Minibinder design against a MazG catalytic core domain

The target was the putative catalytic core domain of a MazG-type NTP pyrophosphohydrolase.

Target sequence: MKTQIGHQEAITKIANAHTEEEQLRQMEEEAVECALAIIKMRRHGNNSLTRKDLVTELADCLIMIEQLVWRFGYKDEVSIEMVNKINRELSRTNQSNFYITDVII

Starting 74-residue minibinder: SESREEALDRINPGLDDDDKEIAVELLEILAGSVPSESAIEILEAVIESFDEDDDDDKGLKKALEAAIDYLASQ

The predicted pose of the binder on its target:
Amino acid sequence: MKTQIGHQEAITKIANAHTEEEQLRQMEEEAVECALAIIKMRRHGNNSLTRKDLVTELADCLIMIEQLVWRFGYKDEVSIEMVNKINRELSRTNQSNFYITDVII
Amino acid sequence: SESREEALDRINPGLDDDDKEIAVELLEILAGSVPSESAIEILEAVIESFDEDDDDDKGLKKALEAAIDYLASQ
Repeated sequence: MKTQIGHQEAITKIANAHTEEEQLRQMEEEAVECALAIIKMRRHGNNSLTRKDLVTELADCLIMIEQLVWRFGYKDEVSIEMVNKINRELSRTNQSNFYITDVII
Repeated sequence: SESREEALDRINPGLDDDDKEIAVELLEILAGSVPSESAIEILEAVIESFDEDDDDDKGLKKALEAAIDYLASQ
């Protein structure tokens, strides 16, 4: 019998199954695999094959990022930094009449 | 001086051109980001994730193995 759980609880369970070092190494691998999928798409075009590869790697990266944010307790620090960087980029792109005050991660 | 592309050709002259160029782009990213020893470990892990039955993965694996040899020679 399978039990349904929430997103964050699932992330916590997955992260707890590994050591910090294993998760850091996995993040390194996922980042490189994501870069590889992007290089393939740039060289071969955006098509069903390269789209599938990139979607897979983006998902792997996001899941791994969520695990690291939880493991280190960085949620608030990362959220603040995201707000600052997004607002800075809005200003740099001449859209400074828009701003955000929070992100959901 | 020898470019990364020339080095990969020297290490494995039989590389597919597209696979070689992909490996060169990945080396450019890694060289700016981490020490060579770490890049080798990462590339080895990436290769282990390849599907051994996928012909496209076979060619790219050879190019990444050449990239690992290049990094080890630095």

The site was a helical surface of the target, with the acidic E28, E29, E30 and E33 next to R25, a hydrophobic stretch at V32, A35, L36 and I39, and then K40, R42, R43 and H44. The starting binder met it mainly through helices 2 and 3. All structures and outcomes here were computed, and none was tested by experiment. Each round was compared with the parent, meaning the best design up to that point, and substitutions always refer to the binder.

Round 1. L30V+S38R. L30 in helix 2 only grazed target V32, and S38 in helix 3 had no steady contact. The variant came out far ahead in the prediction and became the parent. V30 packed against target V32. R38 formed salt bridges with target E28 and E29, and lay against target R25, hydrogen bonding to its backbone despite their like charges. Binder I42 lost its packing on target E28, and binder S49 its hydrogen bond to target E33. A long cation reaching the acidic pair probably supplied much of the gain, though neither substitution was tried alone.

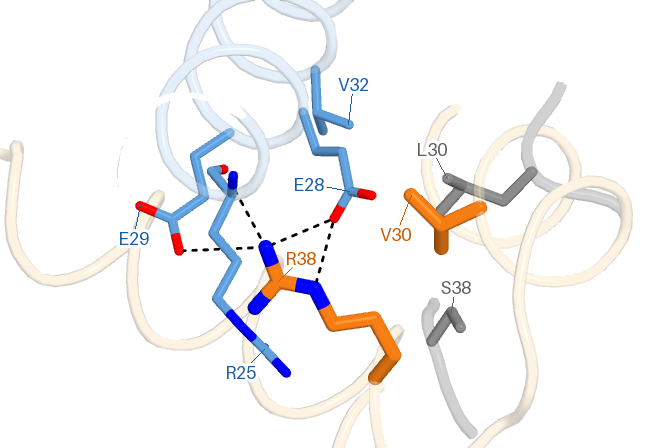
S38R and L30V near target R25, E28, E29 and V32, with old side chains in gray, new ones in orange and target residues in blue. Each close-up shows one of several predicted models, with close polar atoms joined by dashes; the text goes by what most predictions agree on, which may be fewer bonds.

Round 2. G32P+S49K. G32 in helix 2 made no steady contact, and S49 in helix 3 now just brushed target E33. The pair was predicted to stabilize the complex and was carried forward. K49 formed salt bridges with target E30 and E33 and packed along E33, while P32 stayed off the target and binder V46 lost its packing on target V32. Lysine has the reach and charge for this acidic patch, making it the likelier contributor, although an effect of proline on the backbone could not be excluded.

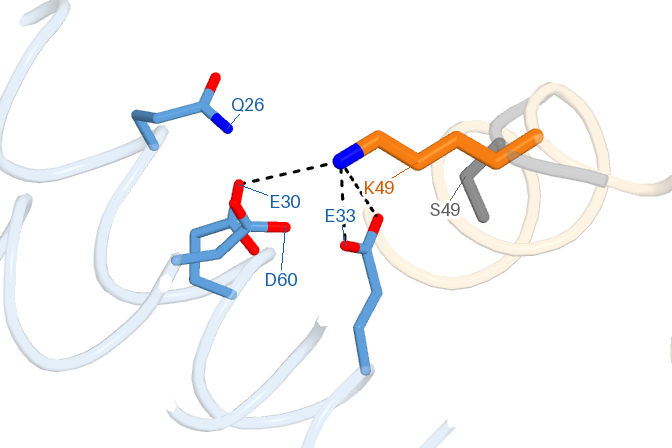
S49K with target Q26, E30, E33 and D60.

Round 3. E41K+A45K. Both positions lay in helix 3, where E41 formed a salt bridge with target R25 and A45 packed against target E29. The variant fell far behind in the prediction and was dropped. It could not be placed reliably on the target, so its contacts were unknown. K41 would have turned an attraction to target R25 into a repulsion, and K45 may have been too large for the space alanine occupied.

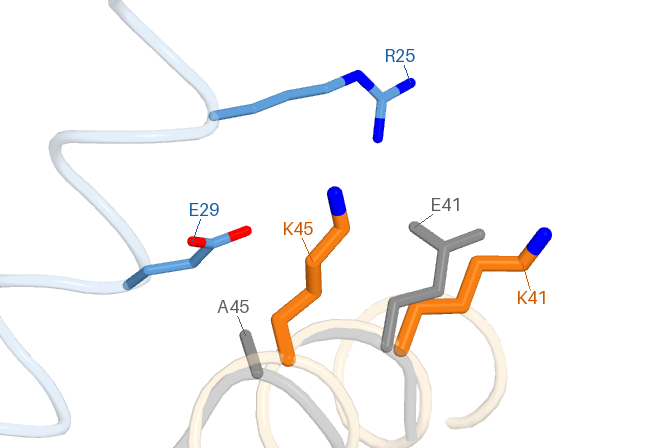
A45K and E41K with target R25 and E29.

Round 4. I22Q+R38H. I22 in helix 2 packed against target I39 and R43, and R38 engaged target R25, E28 and E29. These substitutions were predicted to destabilize the complex greatly, and the parent stayed. Q22 kept the packing and added a hydrogen bond to target R43, but H38 hardly reached target R25 and made no salt bridges. The binder shifted, with its D19 replacing its D18 as a partner of target R43 and D18 losing its hydrogen bond to target H44. Histidine, shorter and mostly neutral, was probably a poor stand-in for arginine.

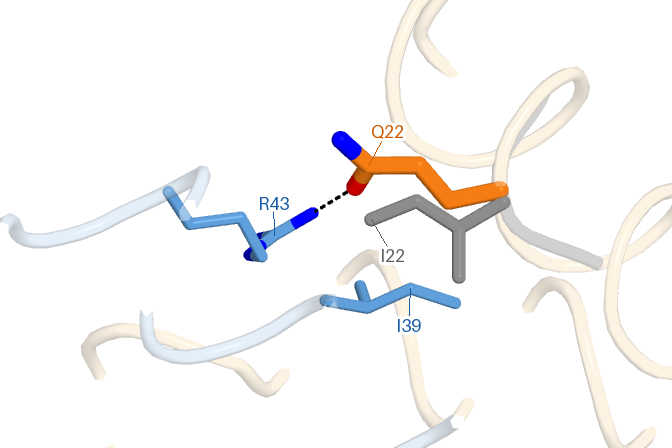
I22Q with target I39 and R43, the old binder laid onto the new pose.

Round 5. V46W+F50V. V46 in helix 3 lightly touched target V32, E33 and L36, and F50 in the following loop packed against target L36. The prediction put the variant far behind, and it was discarded. No dependable binding arrangement emerged. Tryptophan may have been too bulky for a position facing the target helix so directly, although the smaller side chain at 50 could also have contributed.

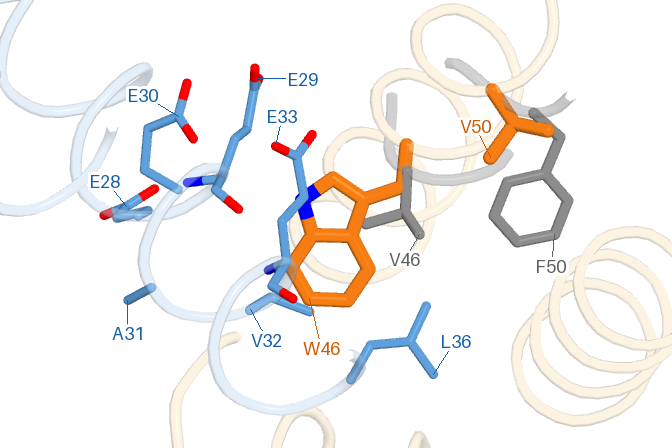
V46W and F50V near target E29, V32, E33 and L36, the variant laid onto the earlier design's pose.

Round 6. E5Q+V34F. Neither E5 in helix 1 nor V34 in the loop between helices 2 and 3 had a steady contact. This variant came out ahead in the prediction and became the parent. F34 packed against target E28, Q5 remained away from the interface, and binder I42 lost packing on target E29. The ring plausibly extended the interface by covering the aliphatic part of the glutamate, though removing a negative charge at position 5 may also have helped.

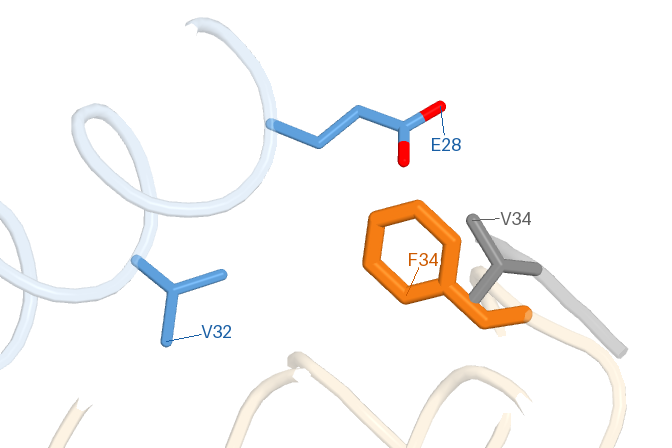
V34F with target E28 and V32.

Round 7. D18L+R38K. D18 in helix 2 formed a salt bridge with target R43 and both hydrogen bonded to and packed against target H44. R38 spanned target R25, E28 and E29. A large destabilization of the complex was predicted, so neither substitution was kept. L18 touched target R43 and H44 without the polar bonds, and K38 retained only the bridge to target E28. A new salt bridge between binder D57 and target K40 did not compensate. Lysine apparently could not reproduce the contacts of arginine's broad guanidinium group, but the loss at 18 may have mattered as well.

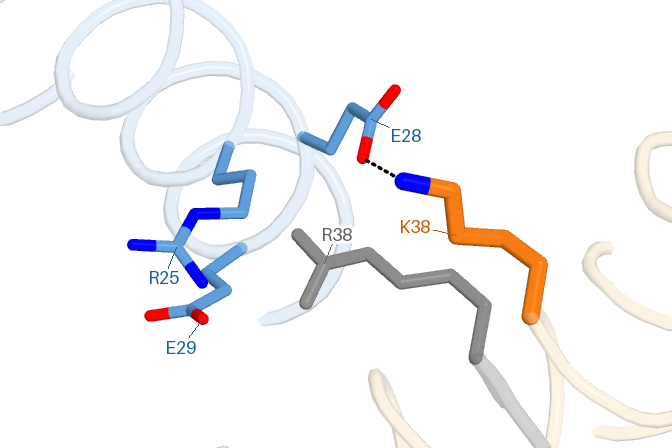
R38K with target R25, E28 and E29.

Round 8. L8I+E21D. L8 in helix 1 had no steady contact, while E21 in helix 2 packed against target R43 and formed a salt bridge with it. The prediction was essentially unchanged, and the parent was retained. D21 made the same contacts as glutamate, I8 made none, and binder L26 gained packing on target A35. The flexible target arginine could presumably meet an acid of either length.

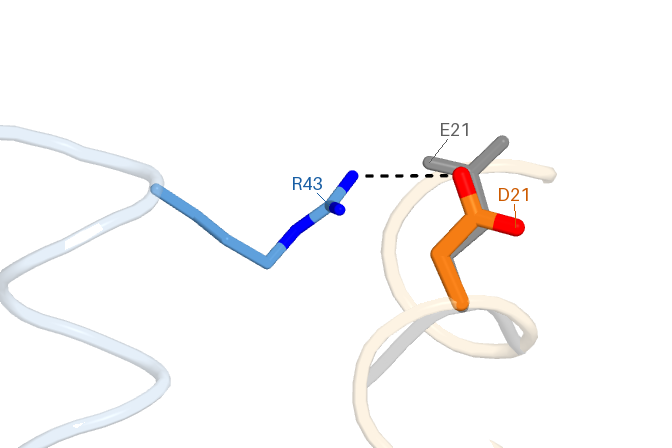
E21D with target R43.

Round 9. F34H+E41W. F34 in the loop rested on target E28, and E41 paired with target R25. The variant landed far behind the parent in the prediction and was set aside. Neither H34 nor W41 held a steady contact. Binder R38 also lost its packing and backbone hydrogen bond with target R25, and binder D18 its packing on target H44. This suggested that E41 might help hold target R25 where R38 could use it, though the lost packing at 34 was another possible cause.

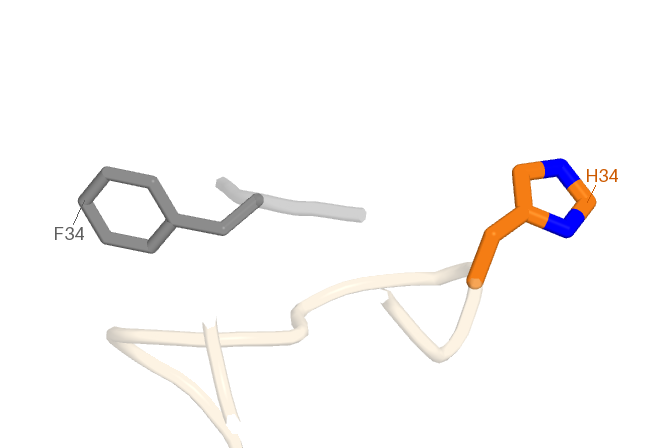
F34H, with the old binder laid onto the new pose and no target residue close enough to be drawn.

Round 10. R38T+K49H. In helix 3, R38 bridged target E28 and E29 beside R25, and K49 bridged target E30, E33 and, in this parent, D60. The substitutions were predicted to destabilize the complex severely and were not kept. T38 only skimmed target E28, and H49 only skimmed target E33. Both ends of the helix had lost their salt bridges, most likely because the new side chains lacked the necessary length and charge.

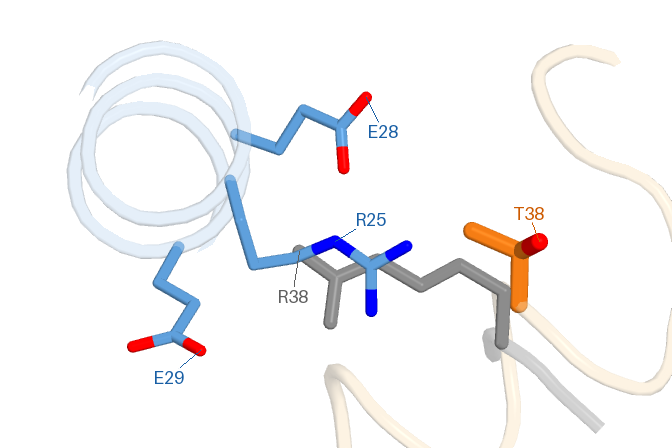
R38T with target R25, E28 and E29.

Round 11. V30Y+E41D. V30 in helix 2 packed against target V32, and E41 bridged to target R25. In the prediction this pair came out far behind, leaving the parent in place. Y30 still packed against target V32, but D41 had no steady contact. Binder E25 also lost its bridge to target R43, and binder D18 its packing on target H44. Aspartate seemed too short to reach target R25, and the bulky tyrosine may have disturbed how helix 2 sat.

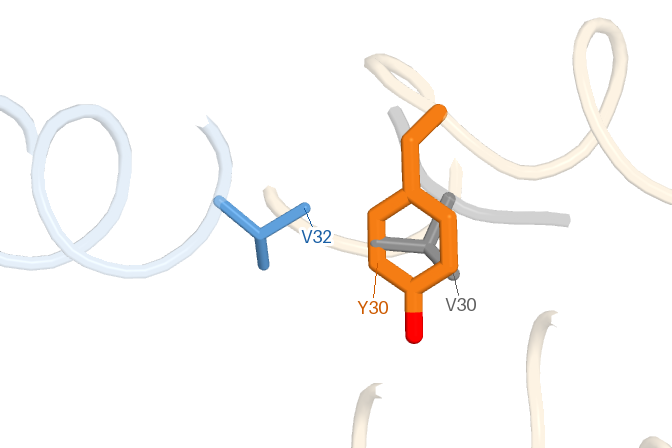
V30Y with target V32.

Round 12. I22F+L26W. These helix 2 residues covered the hydrophobic stretch, I22 against target I39 and R43, and L26 against target V32, L36 and I39. The variant was predicted to destabilize the complex sharply and was dropped. Its position on the target was too uncertain to assign contacts. Large aromatic rings probably overfilled a region where the helices already packed closely, though either one might have been responsible.

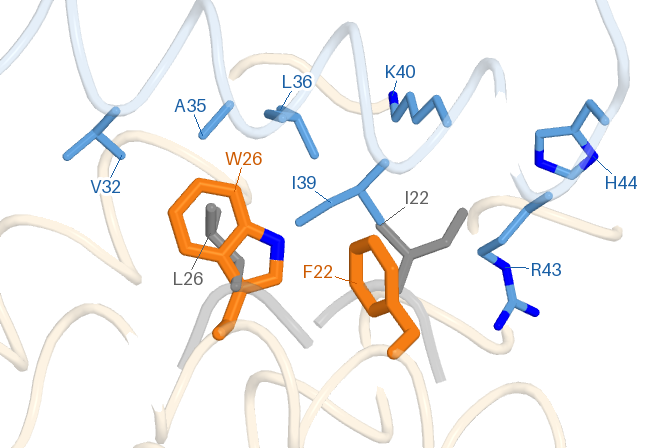
L26W and I22F near target V32, A35, L36, I39 and R43.

Round 13. E21D+D57G. E21 paired with and packed against target R43, and D57 in helix 4 made only glancing contact with target K40. The variant came out about level in the prediction, so the parent stood. D21 again preserved the contacts with target R43, G57 had none, and binder L60 moved its packing from target L36 to K40. Position 57 appeared to contribute little.

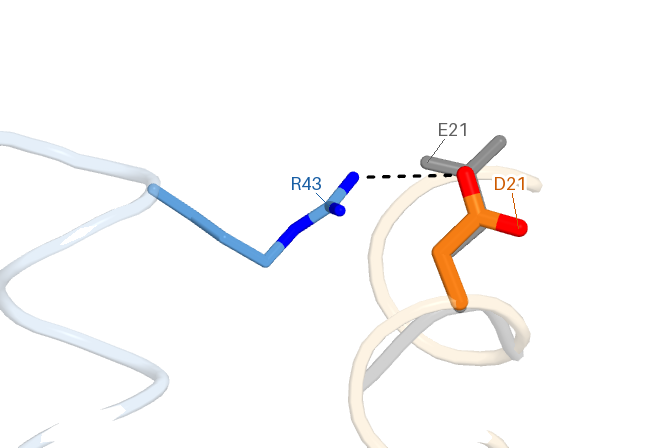
E21D with target R43.

Round 14. E25Q+R38Q. E25 in helix 2 packed against target I39 and bridged to target R42 and R43, while R38 bridged target E28 and E29 and lay along R25. The prediction placed this variant well behind, by a large margin, and it was not carried forward. Q25 kept only the packing, Q38 made only a hydrogen bond to target E28, and binder L26 lost contact with target I39. Neutral amides evidently could not replace the charge pairs, although the cost could not be divided between the positions.

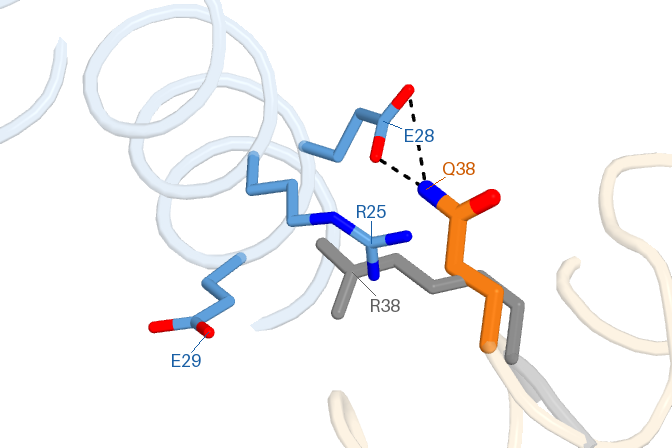
R38Q with target R25, E28 and E29.

Round 15. R38Y+L60F. R38 sat among target R25, E28 and E29, and L60 in helix 4 packed against target L36. Together the substitutions were predicted to destabilize the complex greatly, and both were discarded. Y38 packed against target R25 and E28 and hydrogen bonded to E28, while F60 packed against target K40 instead of L36. Since L60 had made a similar move in round 13 without a penalty, the missing charge at 38 was the likelier cause.

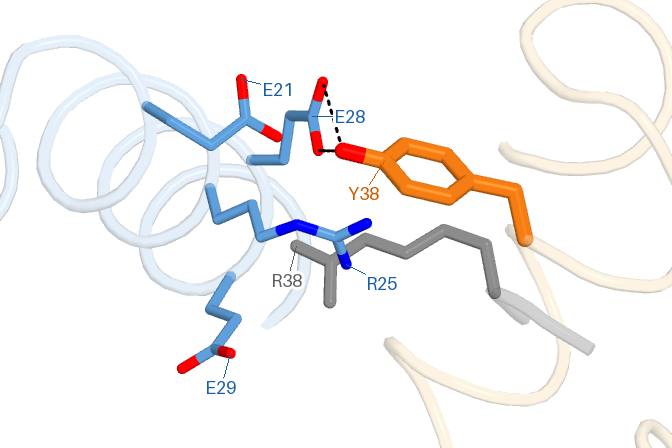
R38Y with target E21, R25, E28 and E29.

Round 16. F50L+S73A. F50 in the loop after helix 3 packed against target L36, and S73 in helix 4 had no steady contact. The predicted stability of the complex hardly moved, and the parent was kept. Neither new residue held a contact, and binder L26 lost its packing on target V32. The ring at 50 therefore looked dispensable, which pointed toward V46W as the larger problem in round 5.

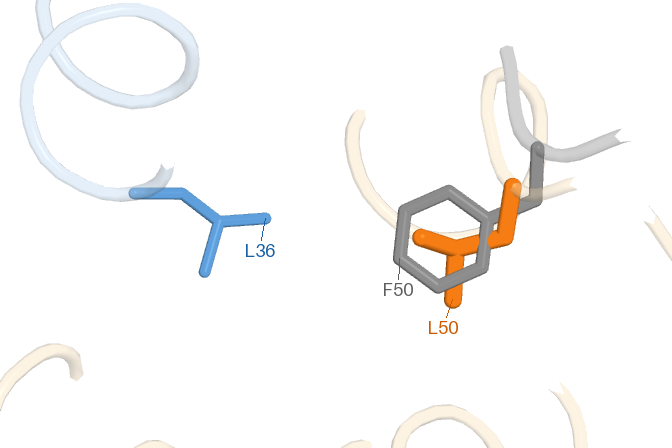
F50L with target L36.

Round 17. E25D+R38D. E25 lay on target I39 and bridged target R42 and R43, and R38 contacted target R25, E28 and E29. The variant came out far behind in the prediction and was not adopted. D25 kept target I39 and R43 but lost R42, and D38 scarcely touched target R25. Binder D18 lost its bridge to target R43, and binder R4 came close to that like charge. An acid at 38 was probably repelled by the target glutamates, with the shorter reach at 25 perhaps adding to the cost.

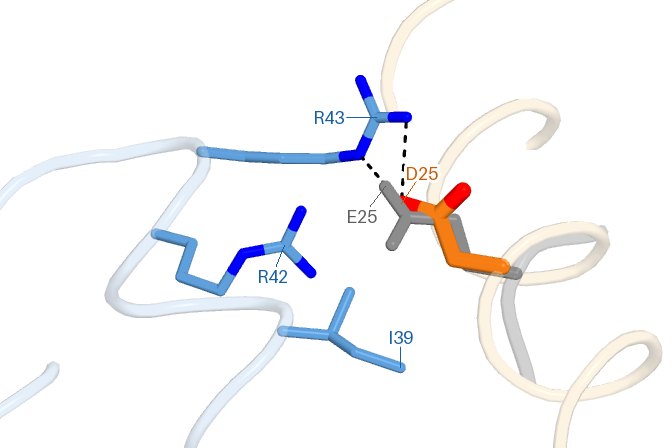
E25D with target I39, R42 and R43.

The best design was the one from round 6, carrying E5Q+L30V+G32P+V34F+S38R+S49K. It came out far ahead of the starting design in the prediction, with a confidently modelled interface.

Final sequence: SESRQEALDRINPGLDDDDKEIAVELLEIVAPSFPSERAIEILEAVIEKFDEDDDDDKGLKKALEAAIDYLASQ

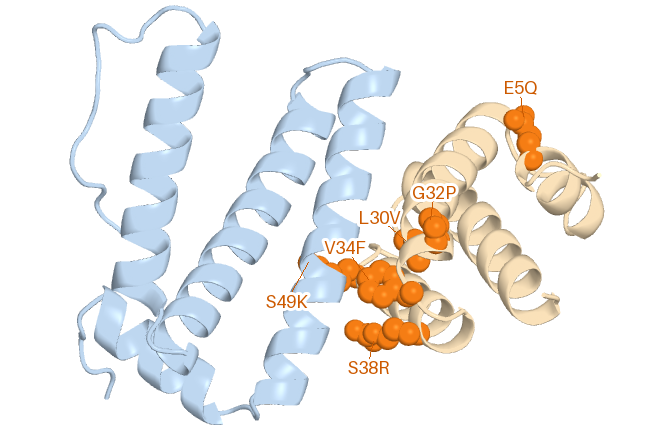
The final complex, with the target in pale blue, the binder in pale orange and side chains that differ from the start as orange spheres.

Overall, the predictions favored a binder that matched the charges on both sides of the target's hydrophobic stretch. On helix 3, that meant arginine at 38 for target E28, E29 and R25, lysine at 49 for target E30, E33 and D60, and a full-length glutamate at 41 for target R25. Every variant replacing R38 or E41 fell far behind, even those keeping the charge, although each carried a second substitution. On helix 2, the favored acids were D18 for target R43 and H44, E25 for target R42 and R43, and either glutamate or aspartate at 21 for target R43.

Between the charged ends, the predictions favored moderately sized aliphatic side chains, with binder I22, L26, V30 and I42 covering target V32, L36 and I39, and a small A45 against target E29. Phenylalanine suited the edge at binder position 34, over target E28, while binder positions 8, 50, 57 and 73 tolerated the conservative or smaller replacements in rounds 8, 13 and 16. The changes to avoid, as far as paired substitutions could show, were bulky aromatics at binder positions 22, 26, 30 and 46, and neutralizing, reversing or shortening the charged side chains at 25, 38, 41 and 49.